# Swapping loop residues in a nanobody against a sigma factor

The nanobody covers a largely helical surface of an RNA polymerase sigma factor from Planctomycetota, where arginines, lysines and glutamates lie among methionines and other hydrophobic side chains. Nothing here is measured: structures and outcomes alike are computed predictions.

Target sequence: MITPLESEHQKVLLRNWARGNRESGEELLRQMLPGIYGLCYRILGRDADAQDAAQETFARMCAEIRKGTEIRDVRKWAATVAMNRSIDMKRVRGREVELEPELAPAAETADPLDRIDGENLRKWMEKLPERYRVVLHHHFYMDMKPQEIAEVMKLEAGTARVLLHRAIAALRKAAGQEKGTTEP

Starting nanobody: QVQLVETGGGLVQAGGSLRLSCAASGSISSIDDMGWFRQAPGKEREFVATIELDDDHTYYADSVKGRFTISRDNGKNMVYLQMHSLKPEDTAIYYCAAAGGFFILLGGYSDYWGQGTQVTVSS

Modelled complex:
């Protein structure tokens, strides 16, 4: 999860990068990679596809910085681009080939995400529908409030609040079912 | 490939009710949500309502909350939009939509569209 101190540091890195400091840009992208990869994975469910979507997101960010484009909120910008690319990739995959149960066994390819957040939260999210996984990722891993989530997901603010509320309830249910399953 | 066919449109007086139906056929196992969009003359197509086929949770545009209800039969092949307290500003072509990604319909996009059915609300 991104803390307020990390967010301020990322703003400094972005500013220095825009001024020509390539090392600051590399460090910013390194810090953002787990969150952006995780978002893509929540949608695509395949390690290779999630890596591709994350790489394209960062390639586009680099191109915008080279053009001199001002990115006001790098967190929201990157989440928007990554999500749009992941959705496009999933739509092509779903139209051309029947979906395989690879999404269920993709838990092994999610091991790189252990360093982002607690092991239990990731495990429980994997049991949820895509819409809940995505909104929870924005909330917990991208430190977004409902209004910011609404902007990135192109929802009305009220809809984003309802979606987040339902997602948290589903997460709590998944957590309770795991504890109930392991008890006699 | 999914085909969507809307029925139930027509002319109704303000304050009246209509029920739209959408029949889906073809590769319907590939869709995860269905919903309704509308397009008034001279305006862009706008989201109205969606229903998630896995748990029947619904989402509505603010402009129709409390007046419209989306529902479905037990399969993936019939979705309904019950409209009450209709207003002249509800006049539009109503399109059934379906997508293989829950997020896509909520975000205002769709993989499949019907031909549309006209709803006209007279004052």
């Amino acid at each position: 999860m991104i803390t307020p101190l990390e967010s301020e540091h990322q703003k400094v890195l972005l500013r220095n990068w825009a001024r020509g400091n390539r090392e600051s840009g590399e460090e910013l992208l390194r810090q953002m990679l787990p969150g952006i990869y995780g978002l893509c994975y929540r949608i695509l469910g395949r390690d290779a596809d999630a890596q591709d979507a994350a790489q394209e997101t960062f390639a586009r960010m680099c191109a915008e910085i080279r053009k001199g484009t001002e990115i006001r909120d790098v967190r929201k910008w990157a989440a928007t681009v990554a999500m749009n690319r992941s959705i496009d990739m999933k739509r092509v995959r779903g139209r051309e080939v029947e979906l395989e149960p690879e999404l269920a066994p993709a838990a092994e390819t999610a091991d790189p995400l252990d360093r982002i957040d607690g092991e239990n939260l990731r495990k429980w999210m994997e049991k949820l529908p895509e819409r809940y996984r995505v909104v929870l990722h924005h909330h917990f891993y991208m430190d977004m409030k409902p209004q910011e989530i609404a902007e990135v997901m192109k929802l009305e603010a009220g809809t984003a609040r309802v979606l987040l509320h339902r997602a948290i309830a589903a997460l709590r249910k998944a957590a309770g079912q795991e504890k109930g399953t392991t008890e006699p | 490939q999914v085909q969507l066919v809307e029925t139930g449109g027509g002319l109704v007086q303000a304050g009246g009710s209509l029920r739209l139906s959408c029949a889906a056929s073809g590769s319907i196992s590939s869709i995860d949500d269905m919903g309704w969009f509308r397009q008034a003359p001279g305006k862009e197509r706008e989201f109205v309502a969606t229903i998630e086929l896995d748990d029947d949770h619904t989402y509505y545009a603010d402009s129709v909350k409390g007046r419209f209800t989306i529902s479905r039969d037990n399969g993936k092949n019939m979705v309904y939009l019950q409209m009450h307290s209709l207003k002249p500003e509800d006049t539009a072509i109503y399109y059934c939509a379906a997508a293989g990604g829950f997020f896509i319909l909520l975000g205002g996009y769709s993989d499949y569209w019907g031909q549309g059915t006209q709803v006209t609300v007279s004052s």

Numbering is sequential along each chain and follows no antibody scheme. Swapped residues are always the binder's, and their contact partners the target's. Each trial begins from the best design so far, the incumbent.

## Trial 1: L105P/L106K

In CDR3, L105 has no steady partner and L106 grazes target K154 and L155. With both swapped, binding is expected to drop sharply. The variant cannot be placed reliably; proline may distort the loop, or the new lysine may be repelled by K154.

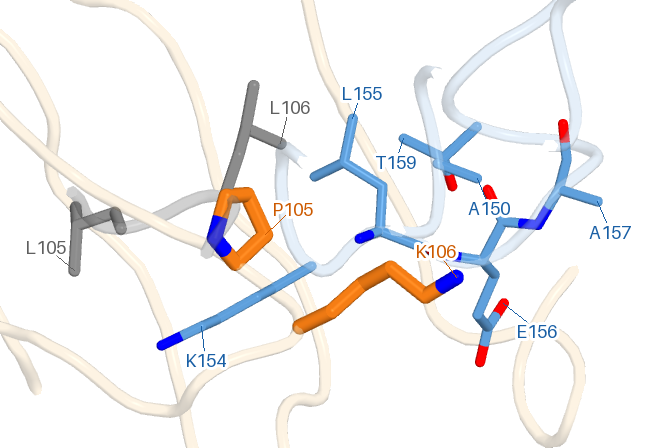
L105P/L106K is overlaid on the incumbent's pose near target K154 and L155, with old side chains gray, new ones orange and target residues blue. Dashes in these pictures mark polar contacts in a single prediction; a bond that most other predictions lack is treated as absent in the text.

## Trial 2: Y59L/F103I/L106T

Y59 in CDR2 lies against target T159, L163 and R166, hydrogen bonding to the arginine. F103 covers M83, I87 and M153, while L106 skims K154 and L155. These swaps are expected to weaken the complex greatly. No clear pose emerges, plausibly because two broad aromatic surfaces disappear together.

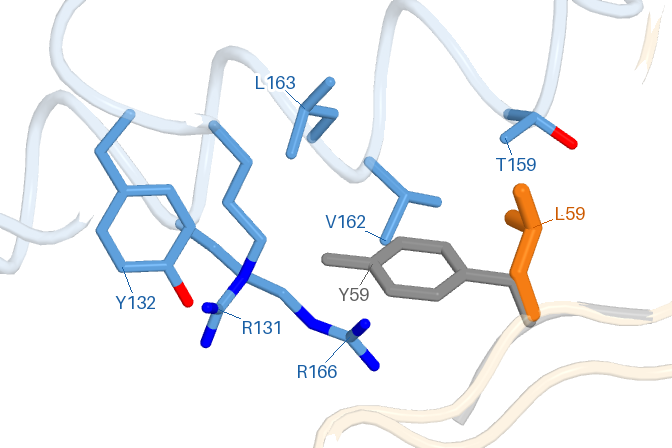
Y59L is overlaid on the incumbent's pose beside target T159, L163 and R166.

## Trial 3: D55L/D111G

D55 in CDR2 forms a salt bridge with target R131 and a hydrogen bond with Y132; D111 in CDR3 pairs with R91. The calculations indicate that these swaps strongly disfavor complex formation. Placement becomes uncertain, perhaps because both arginines lose a countercharge.

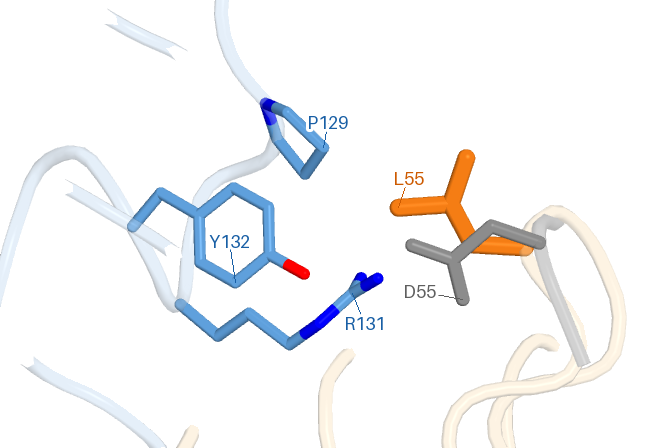
D55L is overlaid on the incumbent's pose near target R131 and Y132.

## Trial 4: D55E/Y59E/G100R

D55 engages target R131 and Y132, Y59 covers T159, L163 and R166, and G100 in CDR3 brushes K90. This variant is predicted to be much the weaker binder. Its contacts are unresolved. A carboxylate may suit L163 poorly, or arginine may repel K90, but no single swap can be blamed.

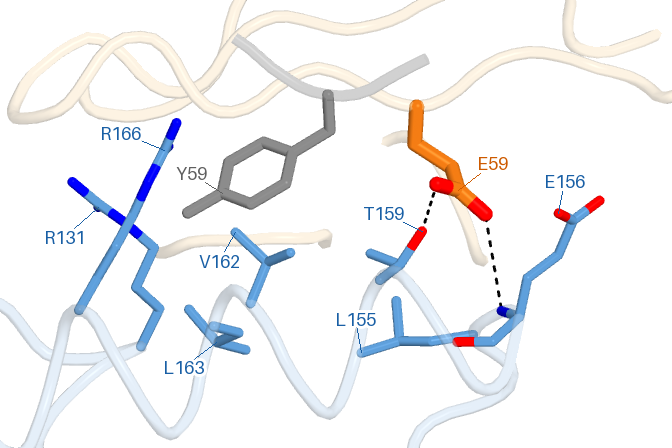
Y59E is shown with target T159, L163 and R166.

## Trial 5: F102G/I104L

In CDR3, F102 leans on target R131, and I104 just reaches I87 and R91. Carrying both swaps, the binder improves in predicted binding and becomes the incumbent. G102 only skims R131 and L104 has no steady partner, but binder Y109 gains contact with I87. Glycine may let the loop settle differently, though the swaps are not tested apart.

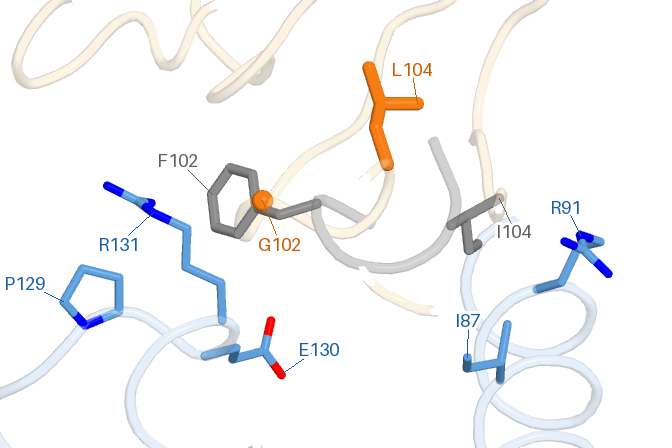
F102G/I104L is shown with target I87, R91 and R131.

## Trial 6: F103G/L105F/L106Y

In the new incumbent, F103 has shifted to target K90 and E130, and L106 to V134 and M153. L105 lightly contacts R131, M153, L155 and L163. The model rates the triple swap superior, and it is carried forward.

G103 has no steady partner, while F105 rests against R131 and L163. Y106 nestles among I43, M83, I87, V134 and M153 and hydrogen bonds to E130. Tyrosine plausibly suits this spot by offering a ring to the hydrophobic patch and a hydroxyl to the neighboring acid, although credit belongs to the set. Elsewhere, binder D33 gains a salt bridge to R131 as D55 loses its own, and binder E52 gains packing and a hydrogen bond with Y132.

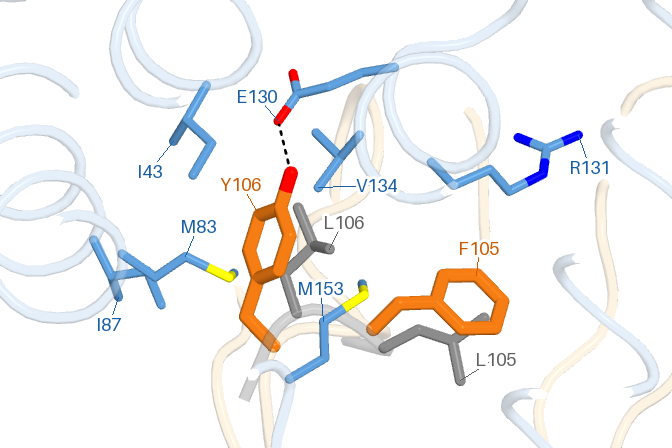
L105F/L106Y is shown with target M83, I87, E130, R131, V134 and M153.

## Trial 7: G101D/F105S

G101 in CDR3 grazes target E130 and R131, and F105 lies against R131 and L163. Once both are swapped, binding is expected to fall steeply. The model finds no dependable arrangement. Serine cannot supply the ring's packing, and aspartate may be repelled by E130.

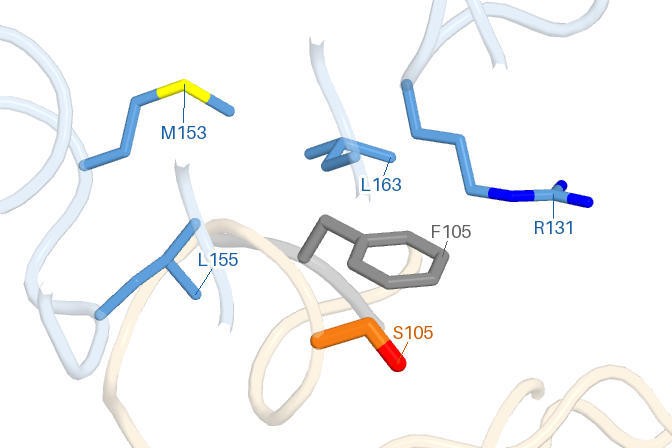
F105S is shown with target R131 and L163.

## Trial 8: H57F

H57 in CDR2 hydrogen bonds to target Y132 and rests on R166. This swap alone is expected to weaken the complex severely, and the pose becomes uncertain. Phenylalanine keeps a ring but has no polar atoms, which may matter between a tyrosine and an arginine.

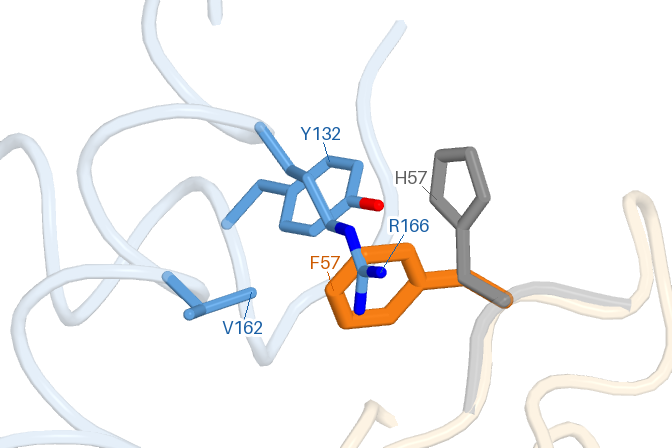
H57F is overlaid on the incumbent's pose beside target Y132 and R166.

## Trial 9: E52F/Y59Q/Y106F

E52 in CDR2 bonds to target R131 and Y132, Y59 covers T159, V162, L163 and R166, and Y106 links the hydrophobic patch to E130. By calculation, the combination strongly disfavors complex formation. No trustworthy pose remains, possibly because a charge, a ring and a hydroxyl leave their sites at once.

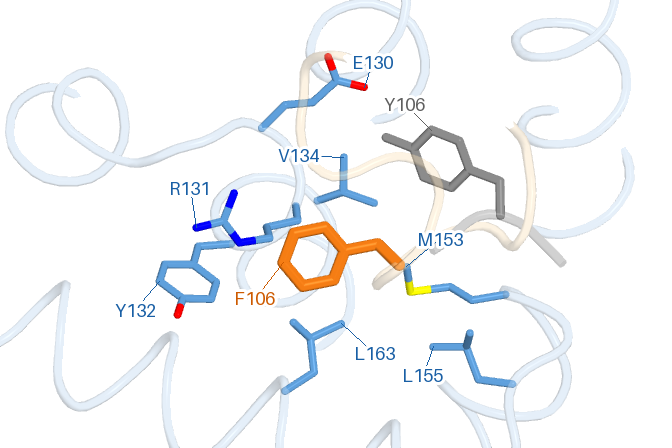
Y106F is overlaid on the incumbent's pose near target E130, V134 and M153.

## Trial 10: G101L/Y106D

G101 skims target E130 and R131, while Y106 occupies the patch around M83 and M153. The variant is predicted to be a far weaker binder. Its placement is unresolved, but aspartate would likely fare badly among hydrophobic residues and beside E130, and leucine may crowd the loop.

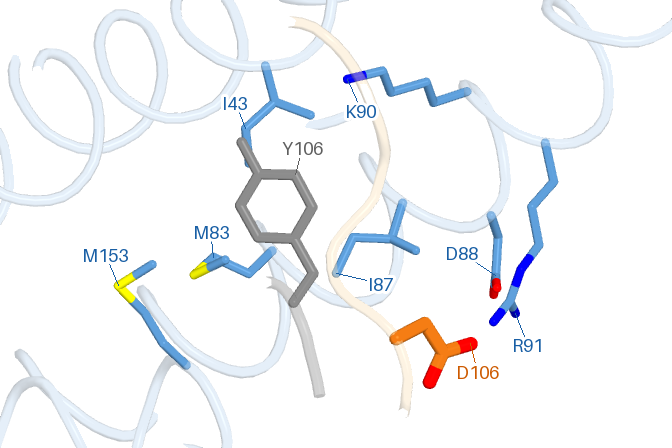
Y106D is overlaid on the incumbent's pose near target M83, I87 and M153.

## Trial 11: D55E

D55 now only brushes target R131 and Y132. With glutamate here, the binder improves in predicted binding and becomes the incumbent. E55 keeps the charge on a longer side chain, yet touches the same residues just as lightly, and binder Y59 loses its hydrogen bond to R166. The contacts do not explain the gain.

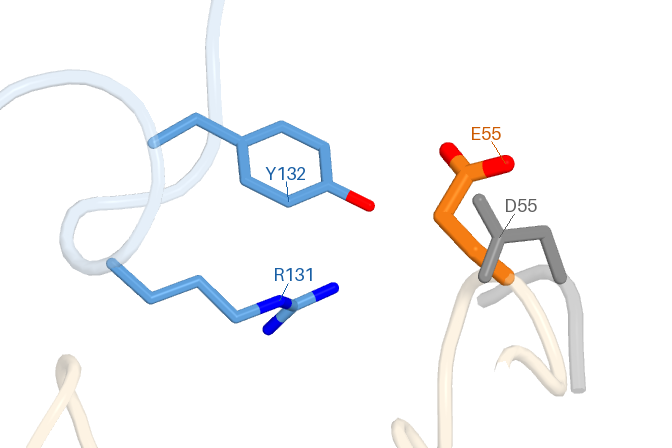
D55E is shown with target R131 and Y132.

## Trial 12: F105P/Y106F

F105 meets target R131 and L163; Y106 covers M83, I87, V134 and M153 and bonds to E130. The pair is modelled as far inferior to the incumbent, with no settled binding mode. Proline removes an aromatic ring and constrains the backbone, while phenylalanine lacks the hydroxyl; either could be responsible.

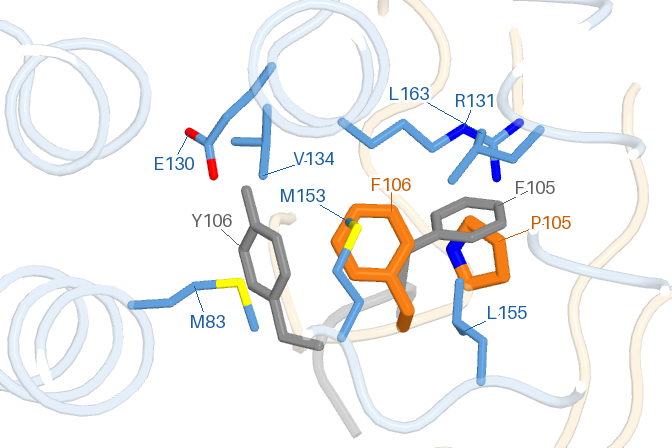
F105P/Y106F is shown with target E130, R131, M153 and L163.

## Trial 13: Y59S/G100P/G102L

Y59 lies across target T159, V162, L163 and R166. Both glycines graze K90, and G102 also reaches E130 and R131. After these swaps, binding is expected to decrease greatly. The complex cannot be modelled reliably, perhaps because serine covers too little surface or CDR3 loses needed flexibility.

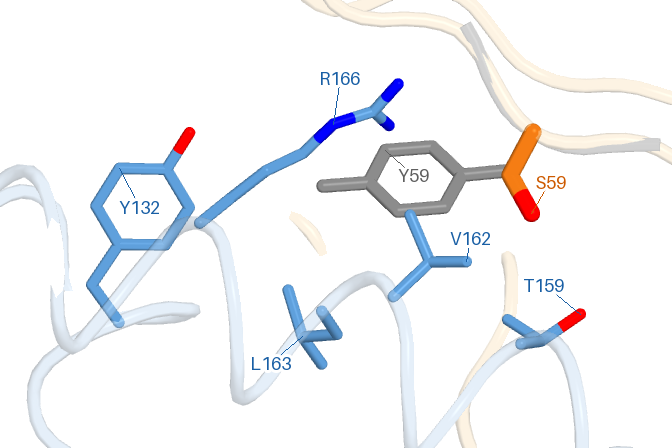
Y59S is overlaid on the incumbent's pose beside target T159, V162, L163 and R166.

## Trial 14: G102N

G102 makes glancing contact with target K90, E130 and R131. Asparagine here is expected to weaken the complex greatly. Yet N102 rests against R131 and hydrogen bonds to its backbone, so the contacts do not explain the loss. The loop may need a conformation that glycine adopts more easily.

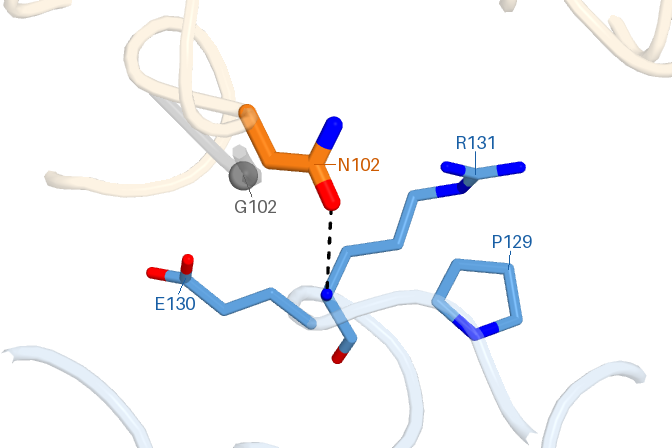
G102N is shown with target P129, E130 and R131.

## Trial 15: H57Y

H57 bonds to target Y132 and leans on R166. The calculations indicate that tyrosine is roughly neutral toward complex formation, so histidine stays. Y57 keeps the R166 contact without the Y132 bond, suggesting that this bond is dispensable. Given the H57F result, some polarity on the ring may be what counts.

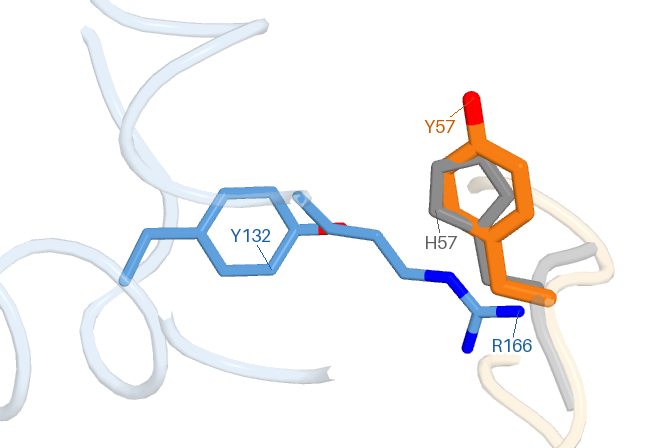
H57Y is shown with target Y132 and R166.

## Trial 16: G101R/G107D

G101 brushes target K90, E130 and R131, while G107 in CDR3 hydrogen bonds to M153, backbone to backbone. This variant is computed to be much the weaker binder, and its pose is indeterminate. Arginine may meet repulsion from K90 and R131, or a side chain at 107 may disturb the backbone pairing.

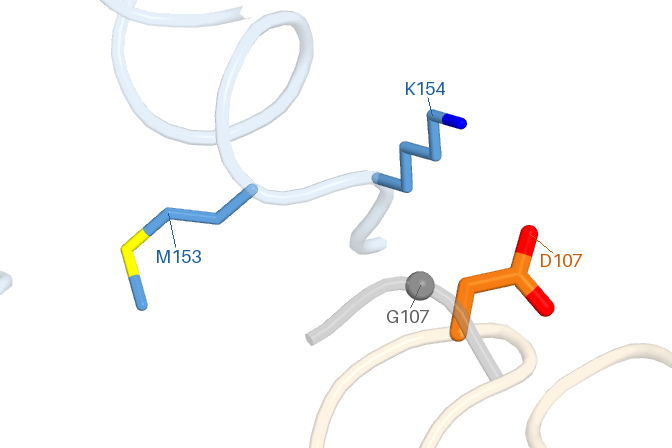
G107D is shown with target M153 and K154.

## Trial 17: D33I

D33 in CDR1 forms a salt bridge with target R131. Carrying isoleucine, the binder is about unchanged in predicted binding, so the incumbent stands. I33 lies against R131, binder Y59 regains its hydrogen bond to R166, and binder F105 reaches T159. These contacts may offset the lost charge pair.

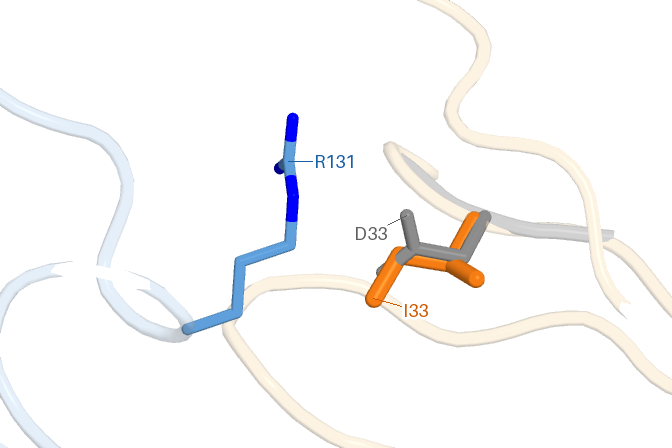
D33I is shown with target R131.

## Trial 18: D32L/D33P/G102A

In CDR1, D32 grazes target R131 and D33 pairs with it; G102 skims K90, E130 and R131. The model judges the combination far inferior to the incumbent and cannot place it reliably. Lost negative charge, a constrained CDR1 or the missing glycine could each contribute.

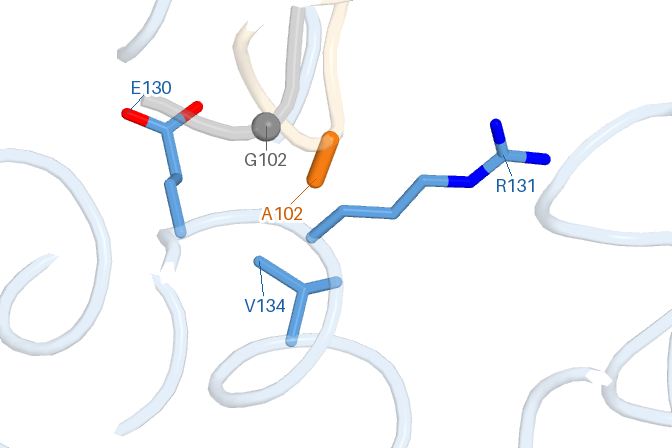
G102A is shown with target E130, R131 and V134.

## The design carrying D55E/F102G/F103G/I104L/L105F/L106Y

The best design overall comes from trial 11 and retains the swaps of trials 5 and 6. It is predicted to bind far better than the starting nanobody, with a confidently modelled interface.

Final sequence: QVQLVETGGGLVQAGGSLRLSCAASGSISSIDDMGWFRQAPGKEREFVATIELDEDHTYYADSVKGRFTISRDNGKNMVYLQMHSLKPEDTAIYYCAAAGGGGLFYGGYSDYWGQGTQVTVSS

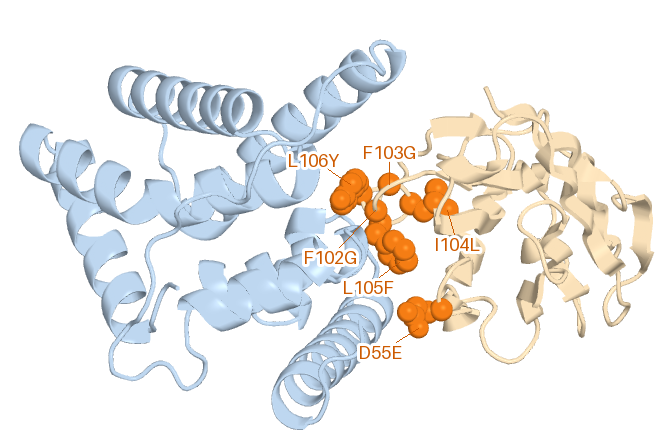
The whole final complex is shown with the target pale blue, the binder pale orange and side chains that differ from the start as orange spheres.

The predictions favor acidic side chains around target R131, supplied by binder D33, E52 and D54, although isoleucine serves about equally at 33. Glutamate is preferred to aspartate at 55, for no evident structural reason. Beside target R166, they favor a ring with some polarity at 57, histidine or tyrosine, and retain Y59 across T159, V162 and L163.

In CDR3, the favored arrangement puts F105 against target R131 and L163, and Y106 on the M83, I87, V134 and M153 patch with its hydroxyl toward E130. Binder G107 pairs with the M153 backbone, and Y109 covers I87 and R91.

The clearest swaps to avoid are H57F and G102N, each strongly disfavored alone. Replacing the aromatics at 59, 105 and 106, or the glycines at 100, 101 and 107, also looks costly in the predictions, though that evidence comes only from combined swaps.